# Reading an Arginine-Centred Surface: A Case Study in Helical Recognition

An arginine stands out on one helix of this target, its long, positively charged side chain reaching into the surface where a binder can settle. Around it lie other charged and polar helix residues, and beside them a greasier patch formed largely by strands. A good partner has to satisfy both.

The target is a DUF5753 domain-containing protein from Streptosporangiaceae, and the sequence shown may be one domain of it. The starting binder is a four-helix miniprotein of 84 residues. Every structure described here is a computed model, and each effect on binding is likewise a calculated judgement of the interface, not a laboratory result.

Target sequence: MIVPGLLQTEDYARAIFSGKPGITADMVEANVAARMERQHVLDREDGPMIWAVLDEGVLTRPIGSRAVMAGQMARLATLTGHPRVTVQILLQDSWLTTGLQGAFVLANGQSIPDMAYIESVTMSQITADPGRVMETRSRYDMIHGDAQPRRASLNLIRETERQWK

Starting binder sequence: STAFRLAFAAAFDAASGDGGPGDELLKQFLKLAQENGLADFDPEDIDDPQIRADLEFLLDLDPEDFDEDAYQRLNRFSAYLVRQ

A model of the two together, with the target as the first chain:
Amino acid sequence: MIVPGLLQTEDYARAIFSGKPGITADMVEANVAARMERQHVLDREDGPMIWAVLDEGVLTRPIGSRAVMAGQMARLATLTGHPRVTVQILLQDSWLTTGLQGAFVLANGQSIPDMAYIESVTMSQITADPGRVMETRSRYDMIHGDAQPRRASLNLIRETERQWK
Amino acid sequence: STAFRLAFAAAFDAASGDGGPGDELLKQFLKLAQENGLADFDPEDIDDPQIRADLEFLLDLDPEDFDEDAYQRLNRFSAYLVRQ
């Protein structure tokens, strides 16, 4: 389970792409550059709303190095301050049937159909069909209800950053 | 529309996960893109020859034939959309 690409630092993304079988150094750098370019959606005033719920295991799975992980946690903490981004953590000690083993990301445009993405043990889906987006939004509401509040999620992210340092 | 382009780019990063072409999710993404706006782009309106070729390829690709080459074309095109 990994941090969603839209939320990744350059060093974290490089570590992820470098692990791909058969990939060349040139391909790694091309993929990293493209991923960082796409993150500029967050700099635009007309950019999408992003709701992300991350399994706690995403914060603790080692990627790259301790320095890479600490930098990634710092990025997540910064993103919690972004007006169009919400990042929340689902704790691993949840006994609830809604268990997320991955990430849930919902992205919404201002005047177009929502796009929804779920990656979990039981489901991976992307859709813009209005009926399926509504079903996905209902699932988000349940997962969001089980997640830590925004402030508690930020505190956990910052504590995890300290642990990686 | 601009909002669609930006949501498209964000969704591609979500669907690409570990950065591989390897699974059914990226095939679903391509099918979604073909059905919901990719065809609204006219290749003739794109000045960058590589991006034009990427779009032409993606418009005609059967999602079941999705591979590493298709992934890289989608990777470039989605980044292009953000620059616009």
């Amino acid at each position: 389970m990994i941090v969603p690409g839209l939320l990744q630092t350059e060093d974290y993304a490089r570590a992820i792409f470098s692990g791909k079988p058969g990939i060349t150094a040139d391909m790694v750098e091309a993929n990293v550059a493209a991923r960082m370019e796409r993150q500029h959606v967050l700099d635009r005033e007309d950019g999408p709303m992003i709701w992300a719920v991350l399994d706690e295991g995403v914060l603790t799975r080692p990627i790259g190095s301790r320095a890479v992980m600490a930098g990634q946690m710092a990025r997540l903490a910064t993103l919690t301050g972004h007006p169009r981004v919400t990042v929340q953590i689902l704790l691993q000690d949840s006994w609830l049937t809604t268990g997320l083993q991955g990430a849930f990301v919902l992205a919404n445009g201002q005047s177009i159909p929502d796009m929804a993405y779920i990656e979990s043990v039981t489901m991976s889906q992307i859709t813009a069909d209005p009926g399926r987006v509504m079903e996905t939004r209902s699932r988000y509401d349940m997962i969001h209800g089980d997640a830590q509040p925004r402030r508690a999620s930020l505190n956990l992210i910052r504590e995890t950053e300290r642990q990686w340092k | 529309s601009t909002a669609f382009r930006l949501a498209f780019a964000a969704a591609f990063d979500a669907a690409s996960g570990d950065g591989g072409p390897g699974d059914e999710l990226l095939k679903q993404f391509l099918k979604l893109a073909q059905e919901n706006g990719l065809a609204d782009f006219d290749p003739e309106d794109i000045d960058d020859p590589q991006i034009r070729a990427d779009l032409e390829f993606l418009l005609d690709l059967d999602p079941e034939d999705f591979d590493e080459d298709a992934y890289q074309r989608l990777n470039r095109f989605s980044a292009y959309l953000v620059r616009q």

The arginine is the target's Arg38. In the starting model, the binder's Phe12 and Ala9 packed against it, Asp13 formed salt bridges with it and with the target's Arg35, and Asn75 and Ser78 hydrogen-bonded to it. Each candidate below was compared with the parent sequence, meaning the best design up to that point.

## Where helices 1, 2 and 4 meet the target

The first candidate carried L25A, a swap on the binder's helix 2. It was predicted to leave binding about unchanged, so the parent sequence stayed as it was. Leu25 had packed on the target's Tyr117, Ser124, Gln125 and Ile126; Ala25 kept only light contact with three of them. The binder's Ala15 gained packing on Tyr117, which may have offset the loss of side-chain bulk.

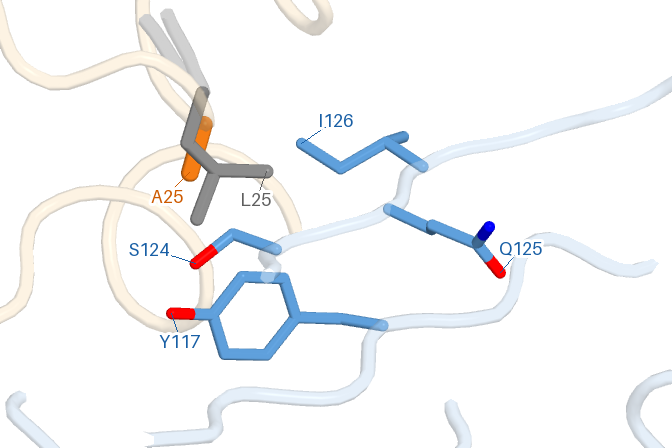
Close-up of L25A beside the target's Tyr117, Ser124, Gln125 and Ile126, with the old side chain gray, the new one orange and target residues blue. Each close-up shows one of several predicted models, with close polar atoms joined by dashes; the text follows the consensus of the predictions, so the two can differ.

Next came A7S, on helix 1. This swap was predicted to diminish binding greatly and was dropped. Ala7 had made slight contact with the target's Ile112 and Met115, whereas the serine model did not settle into a dependable position on the target. A likely factor is that serine brought a polar hydroxyl to a greasy neighborhood while adding almost no bulk.

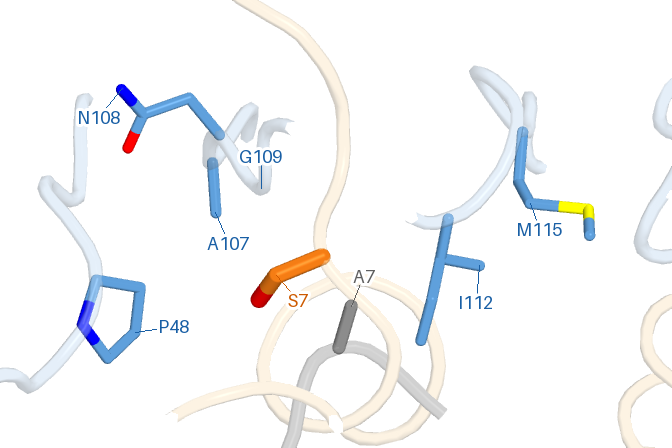
Close-up of A7S near the target's Ala107, Ile112 and Met115.

N75E changed a residue on helix 4. It, too, was predicted to diminish binding greatly, and the parent sequence was kept. Asn75 had hydrogen-bonded to the target's Asn31 and Arg38, with a further hydrogen bond to Arg38 from its own backbone. With glutamate no reliable placement emerged, so none of these contacts could be counted on. The longer, charged side chain probably could not stand in for the compact, neutral amide.

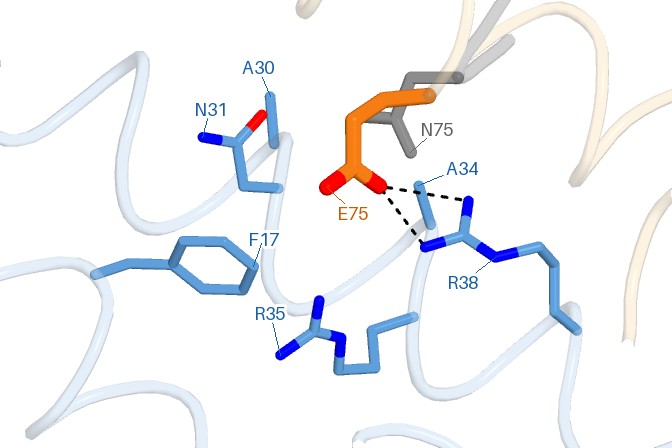
Close-up of N75E near the target's Asn31, Arg35 and Arg38.

## Helix 2 again, then along helix 1

L25V returned to the helix 2 position with a different side chain. Predicted binding was much the same as the parent's, and the swap was not adopted. Val25 packed on the same four target residues as Leu25: Tyr117, Ser124, Gln125 and Ile126. Elsewhere, binder contacts with the target's Ile112 and Met27 were lost, while Asp13 gained packing on the target's Leu6. The smaller greasy side chain seems to have been an adequate substitute.

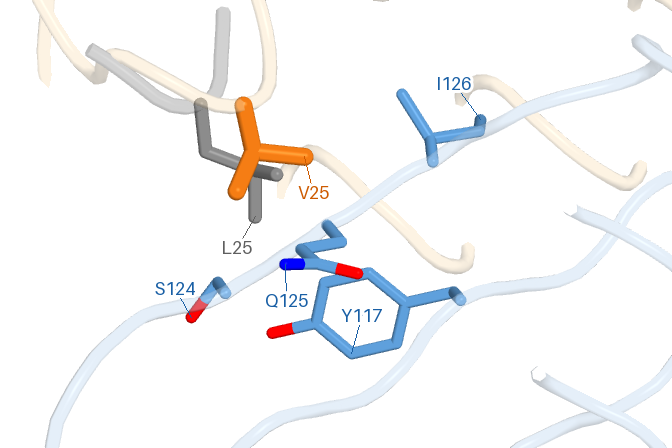
Close-up of L25V with the target's Tyr117, Ser124, Gln125 and Ile126.

The next candidate had F12Q, on helix 1. The swap was predicted to diminish binding, a plain loss rather than a drastic one, and it was set aside. Phe12 had packed on the target's Arg38, and Gln12 still did. What disappeared was the aromatic ring, a good surface for an arginine side chain to lie against, and this may account for the loss. The hydrogen bond from Asn75's backbone to Arg38 also went missing.

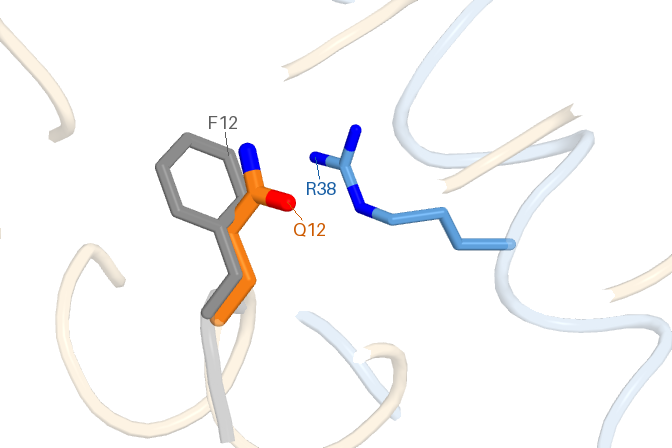
Close-up of F12Q against the target's Arg38.

L6F enlarged a greasy residue nearer the start of helix 1. No real change in binding was predicted, and the parent sequence carried on without it. Leu6 had packed on the target's Val41, Arg44 and Asp46; Phe6 kept all three and added Pro48. The extra aromatic surface found a neighbor, but apparently not one that mattered much to the prediction.

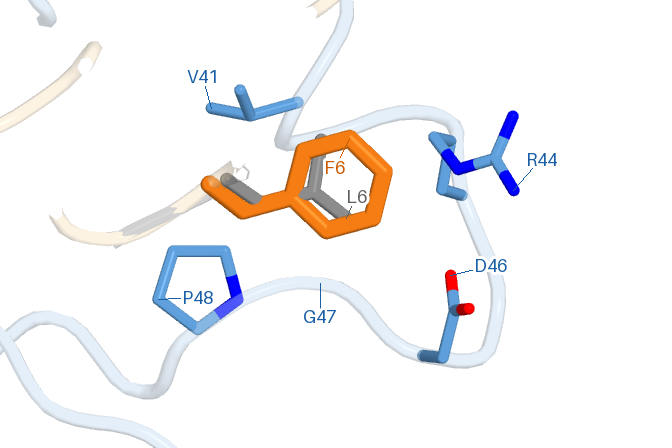
Close-up of L6F with the target's Val41, Arg44, Asp46 and Pro48.

A11P placed a proline within helix 1. It was predicted to diminish binding greatly and went no further. Ala11 had packed on the target's Met115, but the proline version gave no trustworthy arrangement at the interface. Proline lacks the backbone hydrogen that helices use for their internal bonding, so it may have disturbed the helix that presents many of the binder's contacts.

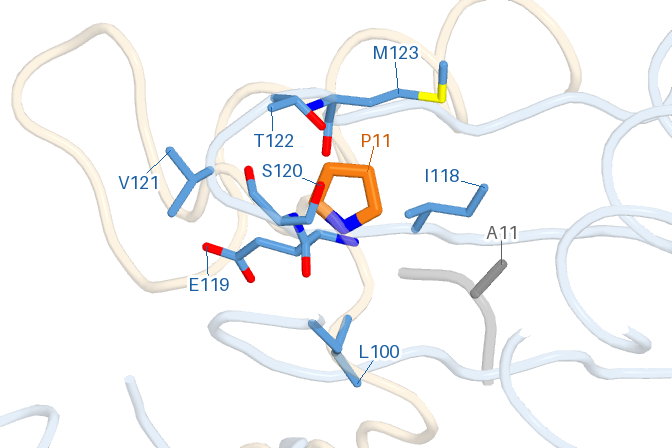
Close-up of A11P laid onto the earlier design's pose, with the target's Leu100, Ile118 and Glu119 among the residues drawn.

## Around Lys20 and the chain end

P21I altered the loop between helices 1 and 2. Predicted binding held level, and the proline was retained in the parent sequence. Pro21 had made no lasting contact with the target, while Ile21 only brushed the target's Lys20. So slight a contact with a charged residue offers little reason to expect a greasy side chain to help.

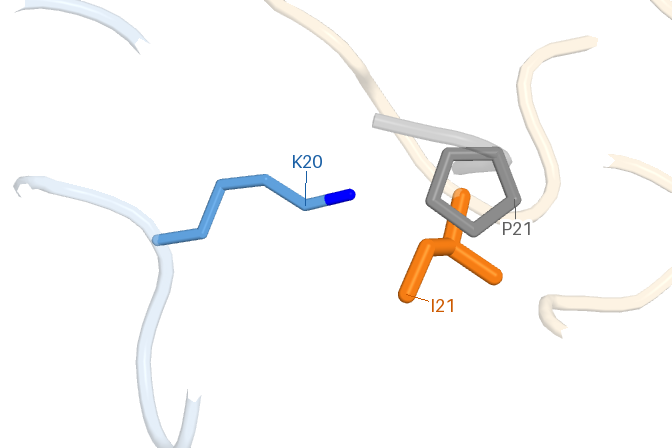
Close-up of P21I near the target's Lys20.

With E68D, an acidic residue on helix 4 became shorter by one carbon. The prediction barely moved, and the swap was not kept. Glu68 had formed a salt bridge with the target's Lys20; Asp68 made no lasting contact, plausibly because its shorter side chain fell short. Losing that charge pair without a predicted penalty suggests it contributed little here.

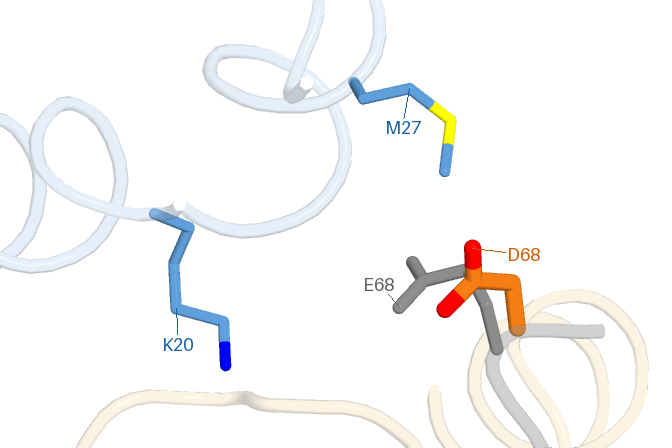
Close-up of E68D near the target's Lys20 and Met27.

Q84D changed the last residue of the binder. Binding was predicted to stay about the same, so Gln84 remained. Both glutamine and aspartate touched the target's Arg44 only lightly. Adding a negative charge near this positive residue did not produce a salt bridge in the model, which fits the flat outcome. Small rearrangements elsewhere included a new hydrogen bond from Gly17's backbone to the target's Arg35.

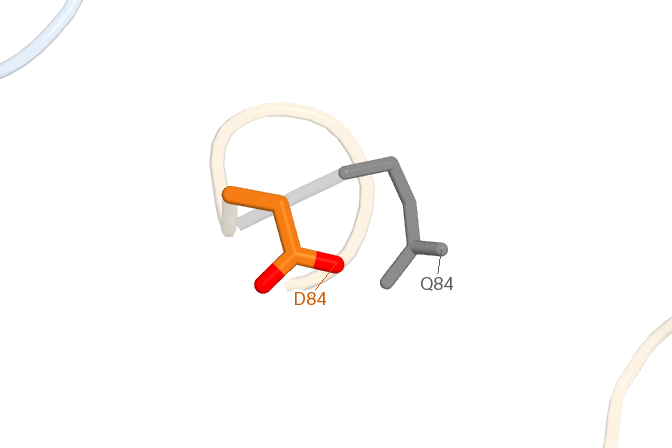
Close-up of Q84D with the old binder laid onto the new pose and no target residue near enough to be drawn.

## Arg38's polar partners and the greasy patch

N75W put a large aromatic group at the helix 4 position examined earlier. It was predicted to diminish binding greatly, and Asn75 was retained. Once again, the asparagine's hydrogen bonds to the target's Asn31 and Arg38 had no dependable replacement, because the model gave no clear placement. Tryptophan is much bulkier and cannot reproduce the amide's paired hydrogen-bonding ability, a probable reason for the loss.

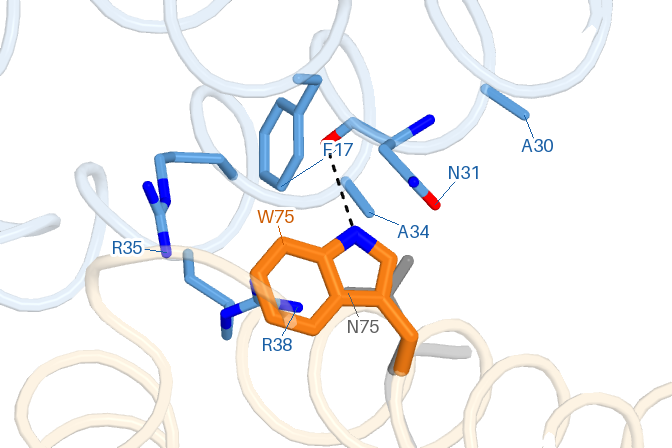
Close-up of N75W near the target's Asn31, Arg35 and Arg38.

A7W revisited helix 1, exchanging the small alanine for a tryptophan. This swap was predicted to boost binding, and it was carried into the parent sequence. Ala7 had only grazed the target's Ile112 and Met115, whereas Trp7 packed firmly on Ile112. Ala10 and Ala14 of the binder also gained packing on the target's Leu106 and Phe104, though Leu32 lost its contact with Met115. The broad, mostly greasy aromatic surface probably suited this patch.

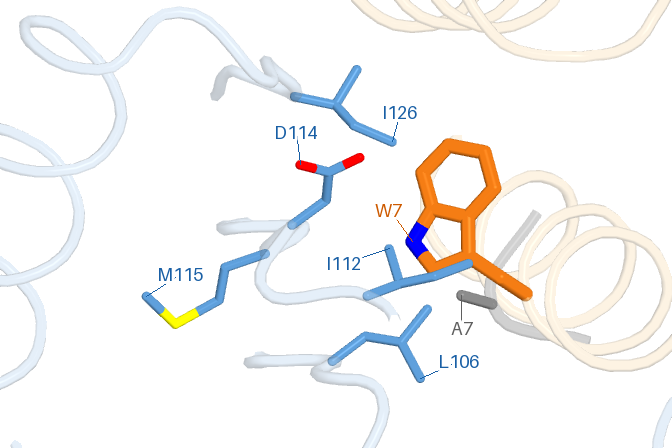
Close-up of A7W with the target's Leu106, Ile112, Met115 and Ile126.

S78D, on helix 4, was tested with Trp7 in place. It was predicted to diminish binding greatly, leaving the parent sequence unaltered. Ser78 had hydrogen-bonded to and packed on the target's Arg38; Asp78 packed there too and formed a salt bridge. On charge alone that looks favorable, so the direct contact does not explain the result. Several helix 1 contacts were lost, including Ala9 on Arg38 and Ala10 on Leu106, but whether they caused the drop is unclear.

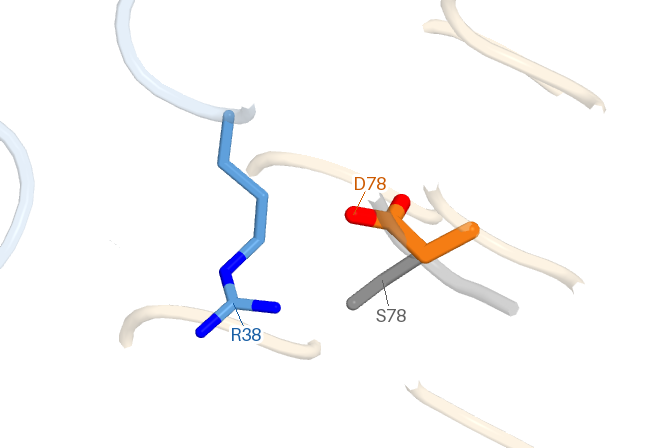
Close-up of S78D against the target's Arg38.

S78A removed the hydroxyl from the same position. Again the prediction was for greatly diminished binding, and Ser78 stayed. Ala78 still packed on the target's Arg38 but could no longer hydrogen-bond to it through its side chain. That lost polar contact is a reasonable partial explanation. Ala14's packing on the target's Phe104 also vanished.

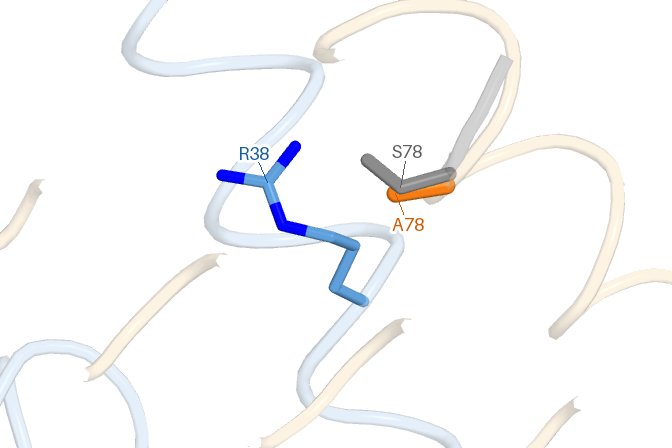
Close-up of S78A against the target's Arg38.

## Ile126 and the distant helix 3

F29Y added a hydroxyl to an aromatic residue on helix 2. The predicted effect on binding was negligible, and phenylalanine was kept. Phe29 had packed on the target's Ile126, while Tyr29 touched it only lightly. The added polarity gained no partner there, yet the weaker contact carried no clear predicted cost.

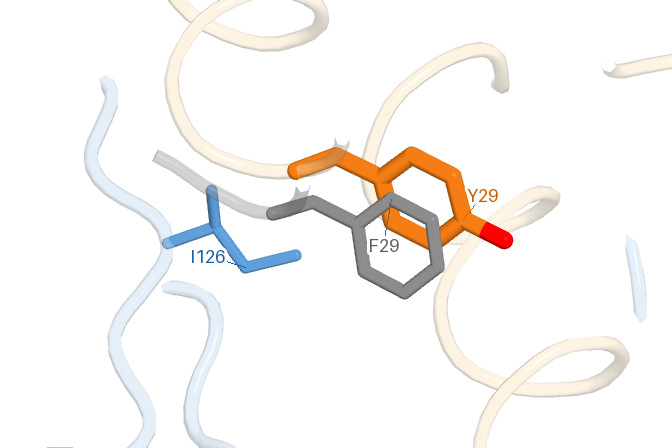
Close-up of F29Y beside the target's Ile126.

L59K replaced a greasy residue with a positively charged one on helix 3. It was predicted to boost binding, and Lys59 joined Trp7 in the parent sequence. Neither Leu59 nor Lys59 held any lasting contact with the target. Elsewhere, the binder's Thr2, Phe4 and Leu6 gained packing on the target's Asp46, Met115 and Gly47, respectively, while Trp7 lost Ile112 and Leu25 lost Ile126. Any benefit would have to be indirect, and the contacts do not show how it arose.

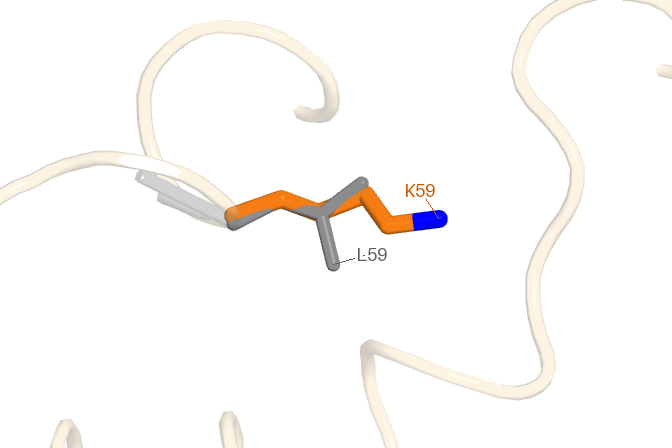
Close-up of L59K, where no target residue lies near enough to be drawn.

## The close-packed faces of helices 4 and 1

A79H enlarged a small residue on helix 4. It was predicted to diminish binding greatly, so alanine remained in the parent sequence. Both Ala79 and His79 packed on the target's Ala34 and Glu37. Histidine's larger ring may have been too bulky for that close approach. The packing of Thr2, Phe4 and Leu6 on the target's Asp46, Met115 and Gly47 disappeared, despite new contacts from Leu25 and Gln28 to Ile126.

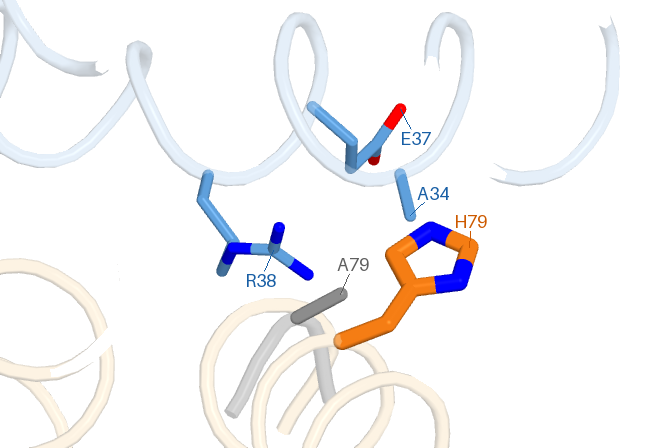
Close-up of A79H with the target's Ala34, Glu37 and Arg38.

A15V made a more modest enlargement on helix 1. It was predicted to diminish binding, plainly though not drastically, and was not carried forward. Ala15 had touched the target's Tyr117 lightly, and Val15 packed on it more fully. That local gain came with the loss of the same three contacts near the start of helix 1, so the extra bulk may have disturbed the wider fit.

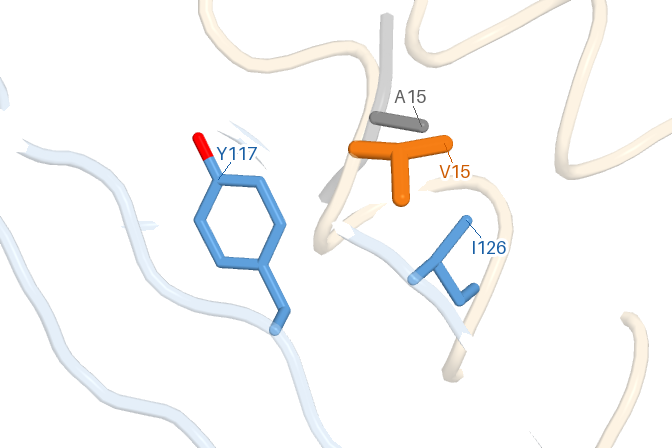
Close-up of A15V near the target's Tyr117 and Ile126.

The best design overall was therefore the starting binder with A7W/L59K. Together, the two swaps were predicted to boost binding greatly relative to the start.

Final binder sequence: STAFRLWFAAAFDAASGDGGPGDELLKQFLKLAQENGLADFDPEDIDDPQIRADLEFLKDLDPEDFDEDAYQRLNRFSAYLVRQ

In its model, Trp7 packed across the target's Leu106, Ala107, Asn108, Met115, Ala116 and Ile126, while the polar network around Arg38 remained in place.

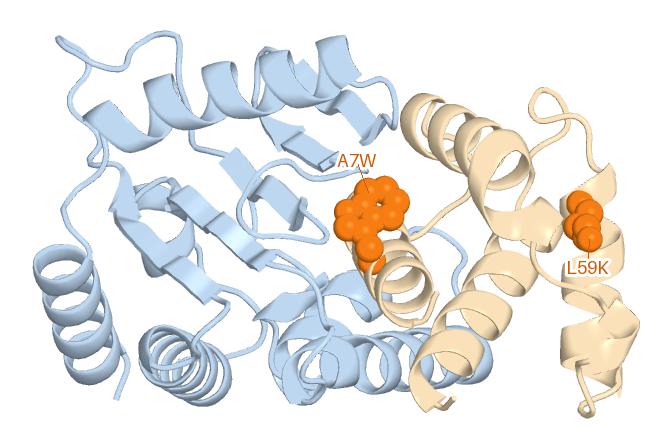
The whole final complex, with the target pale blue, the binder pale orange and the side chains changed by A7W/L59K shown as orange spheres.

## What this target wants from a binder

The predictions favor a binder that treats Arg38 as a shared anchor. Position 12 favors an aromatic side chain over glutamine. Position 75 favors asparagine, whose compact amide reaches both Asn31 and Arg38; neither a longer acid nor a large aromatic replaced it. Position 78 favors serine. Removing its hydroxyl was costly, but so was aspartate, despite a modelled salt bridge, so extra negative charge near an arginine is no guarantee of improvement. Asp13 kept its salt bridges to Arg35 and Arg38 in the final model, although its own importance was never tested.

Beside this polar center, the greasy patch around Leu106, Met115 and Ile126 favors a broad aromatic side chain from position 7. Tryptophan was predicted to help there, while serine was strongly disfavored. Positions 15 and 79 favor alanine over the larger residues tried, even though those residues kept or gained local contact. Proline is best avoided at position 11, within the helix that carries much of the interface.

Other positions appear more forgiving. Position 25 accepted leucine, valine or alanine, position 6 leucine or phenylalanine, and position 29 phenylalanine or tyrosine, all with little predicted change. The single swaps at positions 21, 68 and 84 also mattered little, so the contacts with Lys20 and Arg44 made there seem poor places to seek large gains. Lysine at position 59 is favored, but without a contact to explain it, that preference is better treated as specific to this design than as a general rule.